Researcher: The target is a bacterial DUF4333 domain-containing protein, or one domain of it. The site is a helical stretch with adjoining loop and strand residues.

The target sequence is: MRFLAAMAVMFVMGSHAAAHEGKATAQGVTEMFATGEAMRLVPKGATVTDTTCKSIDVAADTRYQCTVTYSD

The starting binder, a nanobody, is: EVQLVESGGGLVQPGGSLTLSCAASGSISSIDFMAWYRQAPGKKRELVAGIFSAPHTLYMDSVKGRFTISRDNAKNSVYLQMNSLRAEDTAVYYCAAVLRRGDLGYEYWGQGTLVTVSS

This is the structural model for those sequences.
Amino acid sequence: MRFLAAMAVMFVMGSHAAAHEGKATAQGVTEMFATGEAMRLVPKGATVTDTTCKSIDVAADTRYQCTVTYSD
Amino acid sequence: EVQLVESGGGLVQPGGSLTLSCAASGSISSIDFMAWYRQAPGKKRELVAGIFSAPHTLYMDSVKGRFTISRDNAKNSVYLQMNSLRAEDTAVYYCAAVLRRGDLGYEYWGQGTLVTVSS
Repeated sequence: MRFLAAMAVMFVMGSHAAAHEGKATAQGVTEMFATGEAMRLVPKGATVTDTTCKSIDVAADTRYQCTVTYSD
Repeated sequence: EVQLVESGGGLVQPGGSLTLSCAASGSISSIDFMAWYRQAPGKKRELVAGIFSAPHTLYMDSVKGRFTISRDNAKNSVYLQMNSLRAEDTAVYYCAAVLRRGDLGYEYWGQGTLVTVSS
């Protein structure tokens, strides 16, 4: 549980109104970590159809942003 | 340091079944996320299935309905039951785990176990 409503705001994003596809995006220090955090946001029972990551090059940090595409 | 040890790979005919096991060892306060990845020759490693400490499971569409991931928290182990195997499932299967320490995430990989699906 987090005070930041950011996860709740992300949950209610209207872009998920598409009938056959949803996306969840998260960041982390590795691709696997970011993918896992994105998968945490996928609704229970959904099927993962794609995982895509890109690096975010910050001079002091290397991070990955990963997007998990899913369908119900 | 965490070590992951996979087992259960082998040669199987199309339509056959295998169960992969992955045991975590070492001093672990918790493992939050565990997953199976696979890498076929000449291809990039891809996610197969993932599982969180609660029994929240996720599958790639290519394996859903055929593969089942499960977790035994008492043994810090994860399993992949593979049914209805196809030639395209041939790959080295890797167990992976994420351990969160404060603001840092650590990922650990096993050495891999070979699954060959061939008639």

Modeller: Every structure and binding verdict here comes from prediction, not measurement. Numbering is sequential along each chain, with no antibody scheme. The target offers hydrophobic M32, F33 and M39 beside charged E37 and R40, then a loop leading to V48. Each variant edits the reference, our best binder so far.

Researcher: Binder D32 forms a salt bridge with target R40, F52 rests on target M39 and R40, A96 meets target M32, and G105 grazes target V29 and F33. If I introduce D32W/F52L/A96F/G105M, does binding go down?

Modeller: Yes, predicted binding drops sharply, and no reliable pose emerges. Losing the salt bridge and adding bulk may both hurt, but the edits can't be separated.

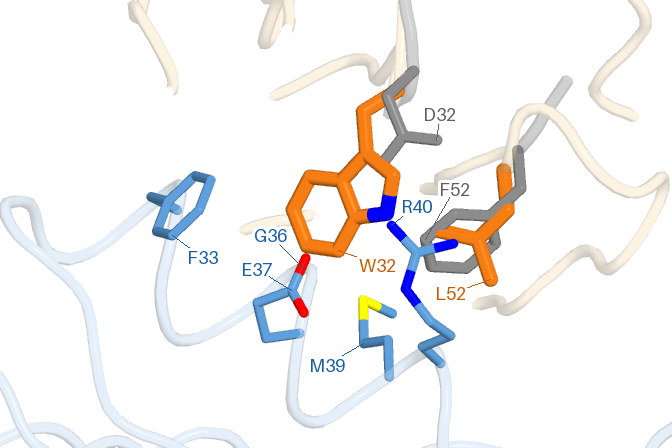
F52L and D32W overlaid on the reference pose near target M39 and R40, with old side chains gray, new ones orange and target residues blue. Dashes in these pictures mark polar contacts in a single prediction; the description keeps to bonds found in a majority of the models.

Researcher: Binder Y59, in CDR2, shares a backbone hydrogen bond with target V48. Does D32N/F52W/Y59N/G105R weaken or strengthen the association?

Modeller: It is predicted to weaken it, leaving the binder's placement uncertain. Asparagine lacks the charge that pairs with target R40, which is one possible cause.

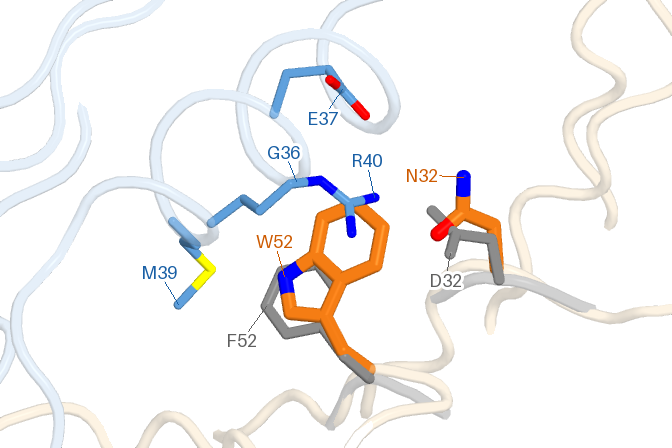
F52W and D32N overlaid on the reference pose near target E37, M39 and R40.

Researcher: Binder L58, also in CDR2, lies against target M39 and V42. Does L58N weaken or strengthen binding?

Modeller: It weakens predicted binding, with no dependable pose. In this setting, a smaller polar side chain probably covers those hydrophobic residues less well.

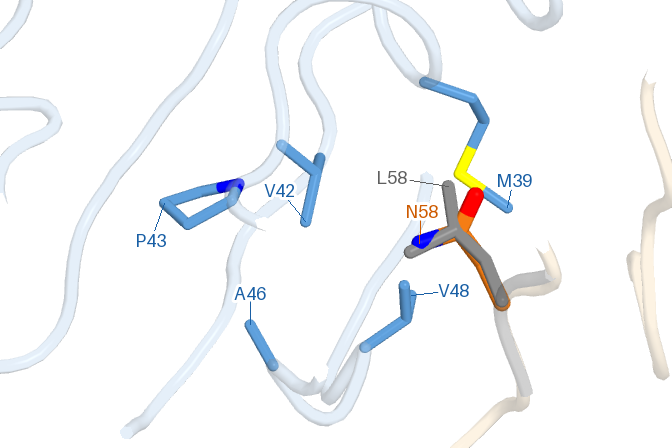
L58N beside target M39, V42 and V48.

Researcher: What would you expect from F52Y/Y59R, which changes the ring on target M39 and R40 and the residue bonded to target V48?

Modeller: Probably weaker binding, by prediction. The new contacts are uncertain. Arginine can make the same backbone bond, so I suspect its side chain or the added hydroxyl at binder position 52.

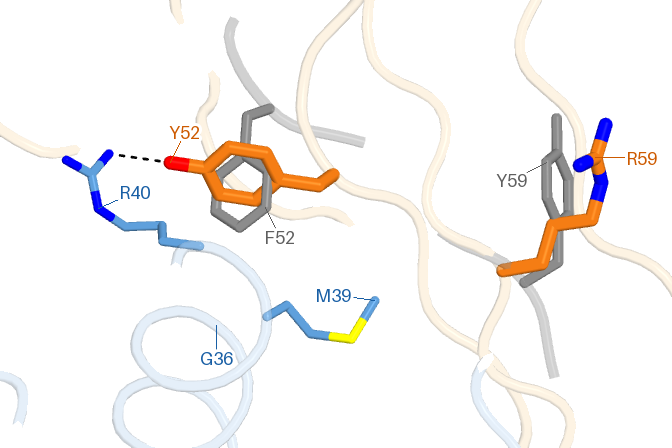
F52Y and Y59R, with target G36, M39 and R40.

Researcher: Binder F33, in CDR1, covers target M32, G36 and M39. If I introduce F33R/G105S, also replacing that lightly touching CDR3 glycine, does binding go down?

Modeller: No, predicted binding holds about steady, and the reference stays. The pose changes: arginine contacts target M32 and G36 and hydrogen-bonds to the backbone of target M32 and F33, while serine meets target F33. These contacts may offset losing the ring on target M39.

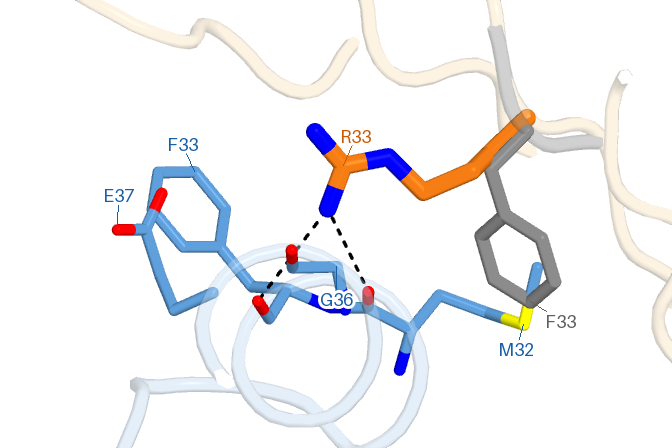
F33R near target M32, F33 and G36, with the old binder overlaid on the new pose.

Researcher: In CDR3, A97 grazes target M32, and V98 sits against target M32 and F33. Binder F33 and L58 both touch target M39. Does F33M/L58W/A97F/V98W weaken or strengthen the association?

Modeller: It weakens the modelled association, and no convincing pose remains. Three new aromatic side chains may crowd the interface.

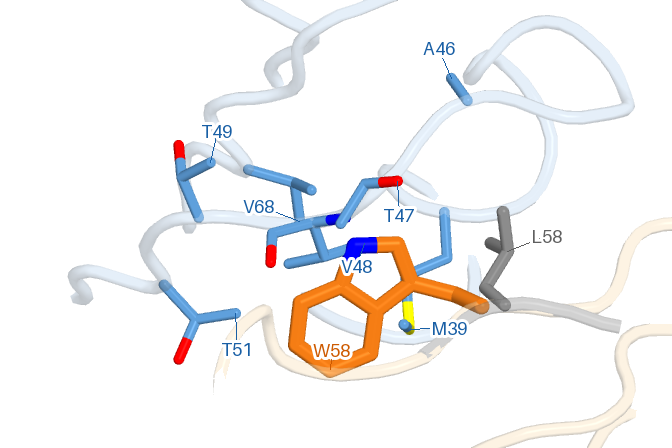
L58W overlaid on the reference pose near target M39, V48 and T51.

Researcher: Binder A96 touches target M32, while R100 leans on target F33 and pairs with target E37. Does A96L/R100Y weaken or strengthen binding?

Modeller: It greatly weakens predicted binding, leaving the pose unresolved. Leucine may be too large beside target M32, and tyrosine cannot form the salt bridge, but neither effect is isolated.

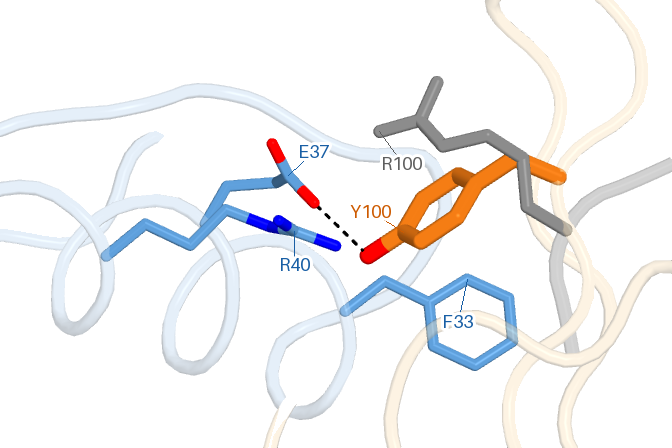
R100Y beside target F33, E37 and R40.

Researcher: What would you expect from D32E/F52T/L58Q/G105P? It alters the salt bridge to target R40, both CDR2 side chains on target M39, and the glycine near target F33.

Modeller: I would expect weaker binding. Without a trustworthy pose, I can only suggest that the longer acid fits poorly or that this CDR2 combination packs less well.

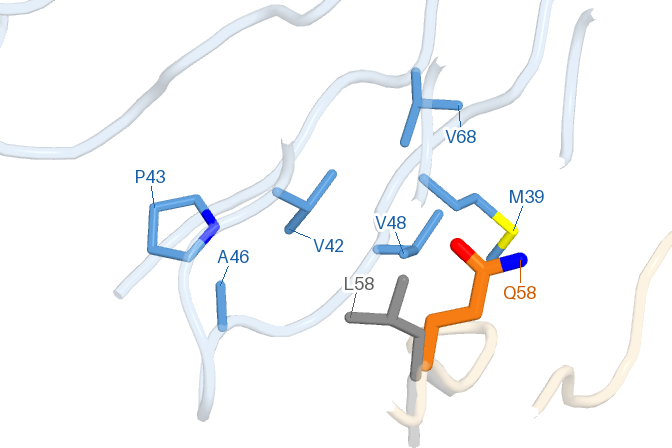
L58Q overlaid on the reference pose near target M39, V42 and V48.

Researcher: If I introduce A96V alone, enlarging the alanine against target M32, does binding go down?

Modeller: No, computed binding is about level, so the reference keeps alanine. Valine still touches target M32, and binder E107 gains a hydrogen bond to that residue's backbone. There seems to be room for a little more bulk, without clear benefit.

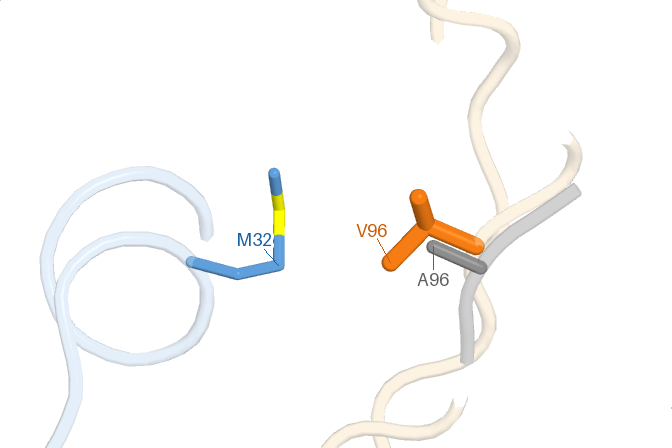
A96V beside target M32.

Researcher: Binder G105 only brushes target V29 and F33. Does G105E weaken or strengthen the association?

Modeller: Neither, by prediction, and it isn't carried forward. Glutamate contacts both residues and hydrogen-bonds to the backbone of target V29. The cost of drawing a charge out of water may cancel that gain.

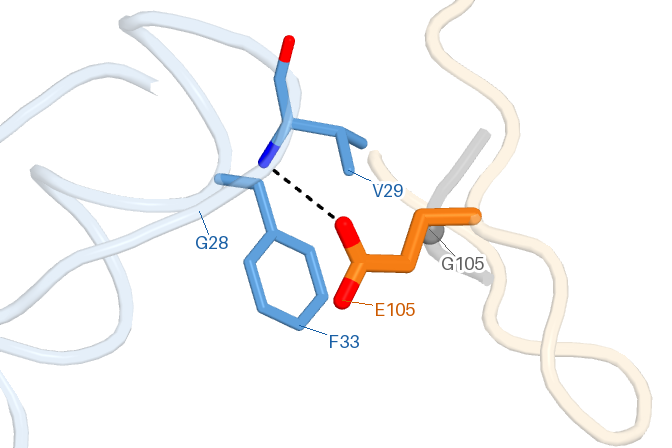
G105E beside target G28, V29 and F33.

Researcher: Back at the ring on target M39 and R40 and the backbone link to target V48, does F52Y/Y59T weaken or strengthen binding?

Modeller: It weakens predicted binding, with no settled pose. Both variants containing F52Y lose ground, which casts suspicion on the hydroxyl, but both also remove binder Y59.

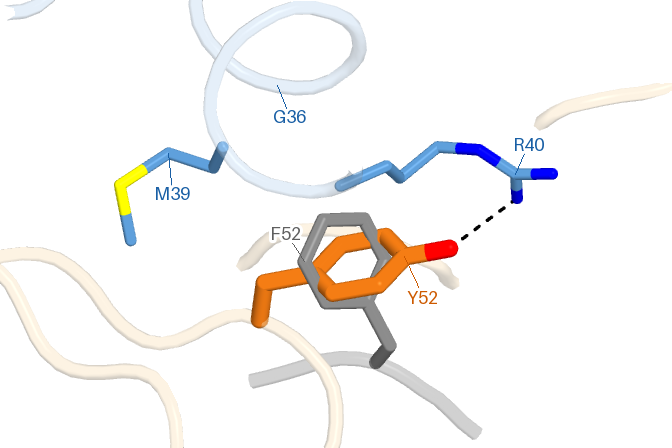
F52Y beside target G36, M39 and R40.

Researcher: Binder H56, in CDR2, rests on target K44. Binder F33 and V98 both contact target M32, and G105 skims target F33. What would you expect from F33Y/H56N/V98I/G105P?

Modeller: I would expect stronger binding, and this becomes the reference. Tyrosine and isoleucine keep their predecessors' contacts, proline settles against target F33, and asparagine only grazes target K44. Binder R100 loses its salt bridge to target E37, so that pair appears dispensable. Fuller packing and a stiffer CDR3 could explain the gain, though no single edit can take credit.

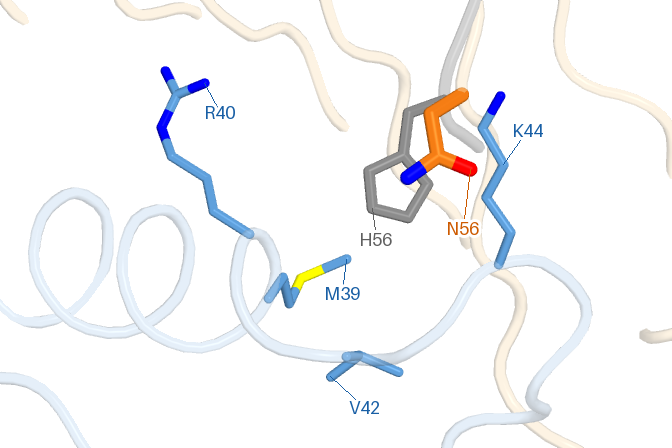
H56N beside target M39, R40, V42 and K44.

Researcher: Binder Y33 now covers target M32, G36 and M39, and F52 still meets target M39 and R40. Binder G50 has no lasting contact, and A97 brushes target M32. If I introduce Y33E/G50K/F52S/A97R, does binding go down?

Modeller: Yes, predicted binding falls steeply, and the binder has no reliable placement. Removing two rings and adding three charges probably suits this methionine-rich surface poorly.

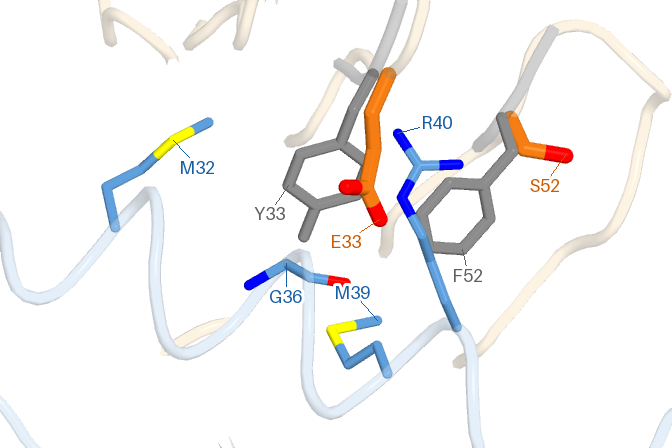
Y33E and F52S overlaid on the reference pose near target M32, G36, M39 and R40.

Researcher: Binder E107 hydrogen-bonds to target T30 and touches target T30 and M32. Binder F52 lies on target M39 and R40, N56 grazes target K44, and Y59 now lacks a steady contact. Does F52I/N56D/Y59N/E107Q weaken or strengthen the association?

Modeller: It weakens the predicted association greatly. Yet those contacts persist, with glutamine also reaching target F33 and the new asparagine brushing target V48. The contacts don't explain this loss.

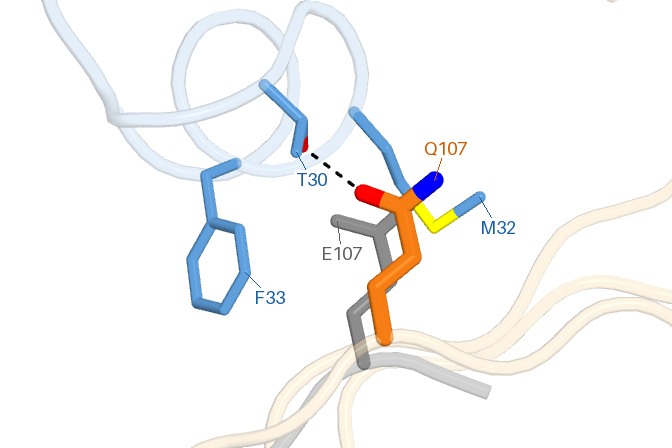
E107Q beside target T30, M32 and F33.

Researcher: Binder Y33 spans target M32, G36 and M39, and P105 rests on target F33. Does Y33F/P105E weaken or strengthen binding?

Modeller: It sharply weakens computed binding, leaving no credible pose. The hydroxyl, the proline or both seem important here. The earlier G105E variant tolerates this same phenylalanine and glutamate, so the surrounding sequence may matter.

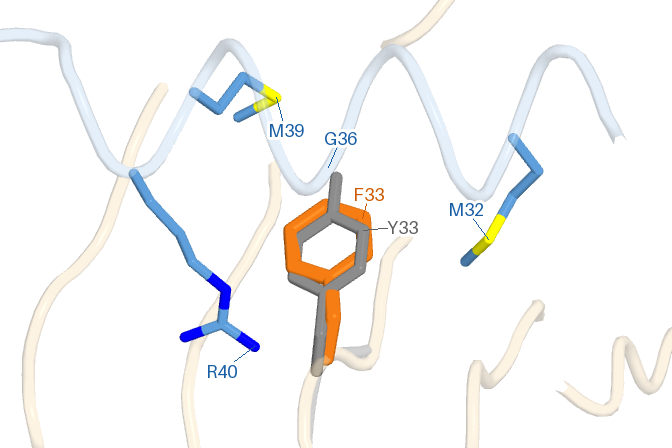
Y33F overlaid on the reference pose near target M32, G36 and M39.

Researcher: Binder L104, in CDR3, makes no consistent target contact. What would you expect L104E to do, if anything?

Modeller: Probably strengthen binding, the prediction says, and it joins the reference. Glutamate makes no consistent contact either, so direct interactions don't explain the gain. A charged residue may suit a water-facing loop position better than leucine.

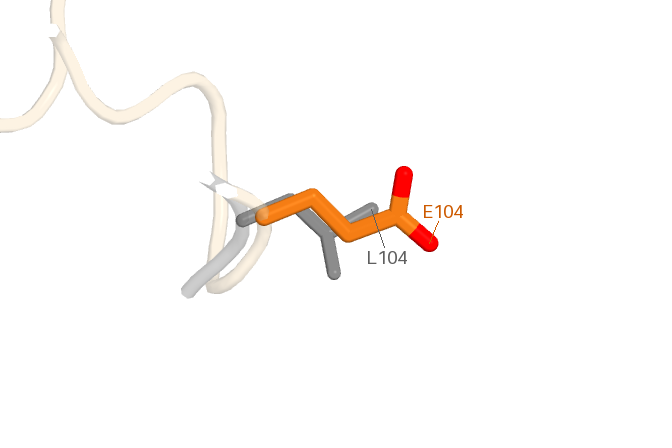
L104E with the old binder overlaid on the new pose and no target residue close enough to draw.

Researcher: Binder D32 pairs with target R40 while sitting near the like charge of target E37. If I introduce D32E, does binding go down?

Modeller: Yes, predicted binding drops. The salt bridge disappears while target E37 stays close. Binder Y33 gains contact with target T35, and binder A35 with target M32, evidently without compensating. The extra methylene probably moves the charge out of position.

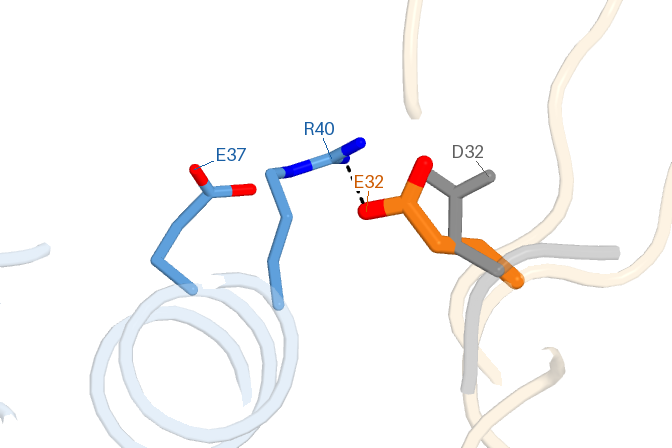
D32E beside target E37 and R40.

Researcher: Binder F52 contacts target M39 and R40, and binder P105 sits against target F33. Does F52W/P105S weaken or strengthen the association?

Modeller: It weakens the modelled association by a wide margin, so the reference stays. Tryptophan keeps target M39 but loses target R40, and serine still meets target F33. The larger ring may fit the helix badly, or CDR3 may loosen without its proline.

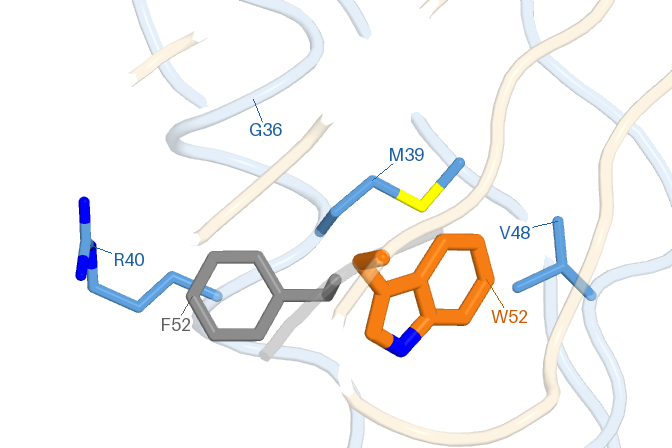
F52W beside target G36, M39, R40 and V48.

Researcher: With binder F52 still on target M39 and R40, and L58 now lying on target M39 and V48, does F52T/L58N weaken or strengthen binding?

Modeller: It strengthens predicted binding and becomes the reference. Threonine keeps only target M39, while asparagine retains both of leucine's partners and hydrogen-bonds to target T51. Binder D32, Y33 and A35 gain packing against target R40, T35 and M32 respectively, though binder N56 loses a hydrogen bond to the backbone of target V42.

In the starting design, L58N fares worse alone, as does F52T with other partners. The smaller threonine may let asparagine reach the strand, but the intervening edits could also be responsible.

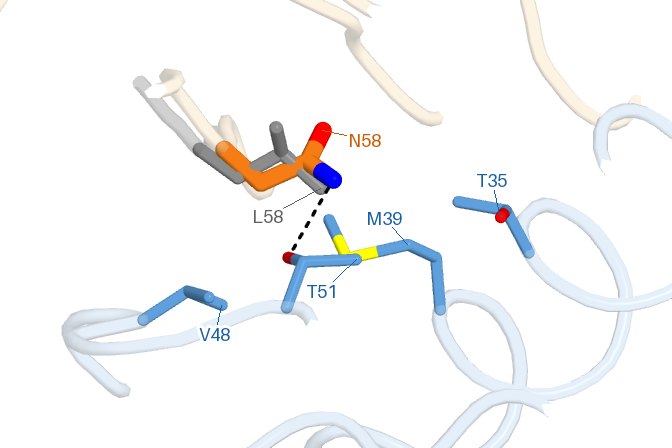
L58N beside target T35, M39, V48 and T51.

Researcher: Which design is best overall?

Modeller: That last reference, which carries F33Y/F52T/H56N/L58N/V98I/L104E/G105P. It is predicted to bind far better than the start, with a confidently modelled interface.

Its sequence is: EVQLVESGGGLVQPGGSLTLSCAASGSISSIDYMAWYRQAPGKKRELVAGITSAPNTNYMDSVKGRFTISRDNAKNSVYLQMNSLRAEDTAVYYCAAILRRGDEPYEYWGQGTLVTVSS

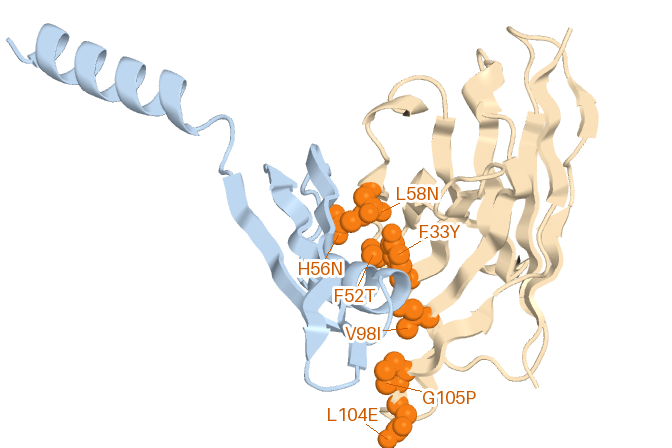
The whole final complex, with the target pale blue, the binder pale orange and side chains that differ from the start as orange spheres.

Researcher: So what does this target want from a binder?

Modeller: The predictions favor snug hydrophobic cover for the helix. Binder Y33 spans target M32 through M39, while binder A35, Y37, A96 and W109 surround target M32. Moderately sized nonpolar residues, binder I98 and P105, meet target F33.

Around that core, they favor well-placed polar groups: aspartate at binder 32 for target R40, glutamate at 107 for target T30, and asparagine at 56 for the backbone of target P43 and A46. Threonine at 52 and asparagine at 58 suit target M39 and the strand, though their benefit appears only together and with the earlier gains in place. Glutamate is preferred to leucine at binder 104, away from the contacts.

The predictions argue against replacing binder D32, even with glutamate. Less certainly, since those edits come in groups, they discourage bulky residues at binder 96 to 98, tryptophan or tyrosine at 52, and several new charges against the target's methionines.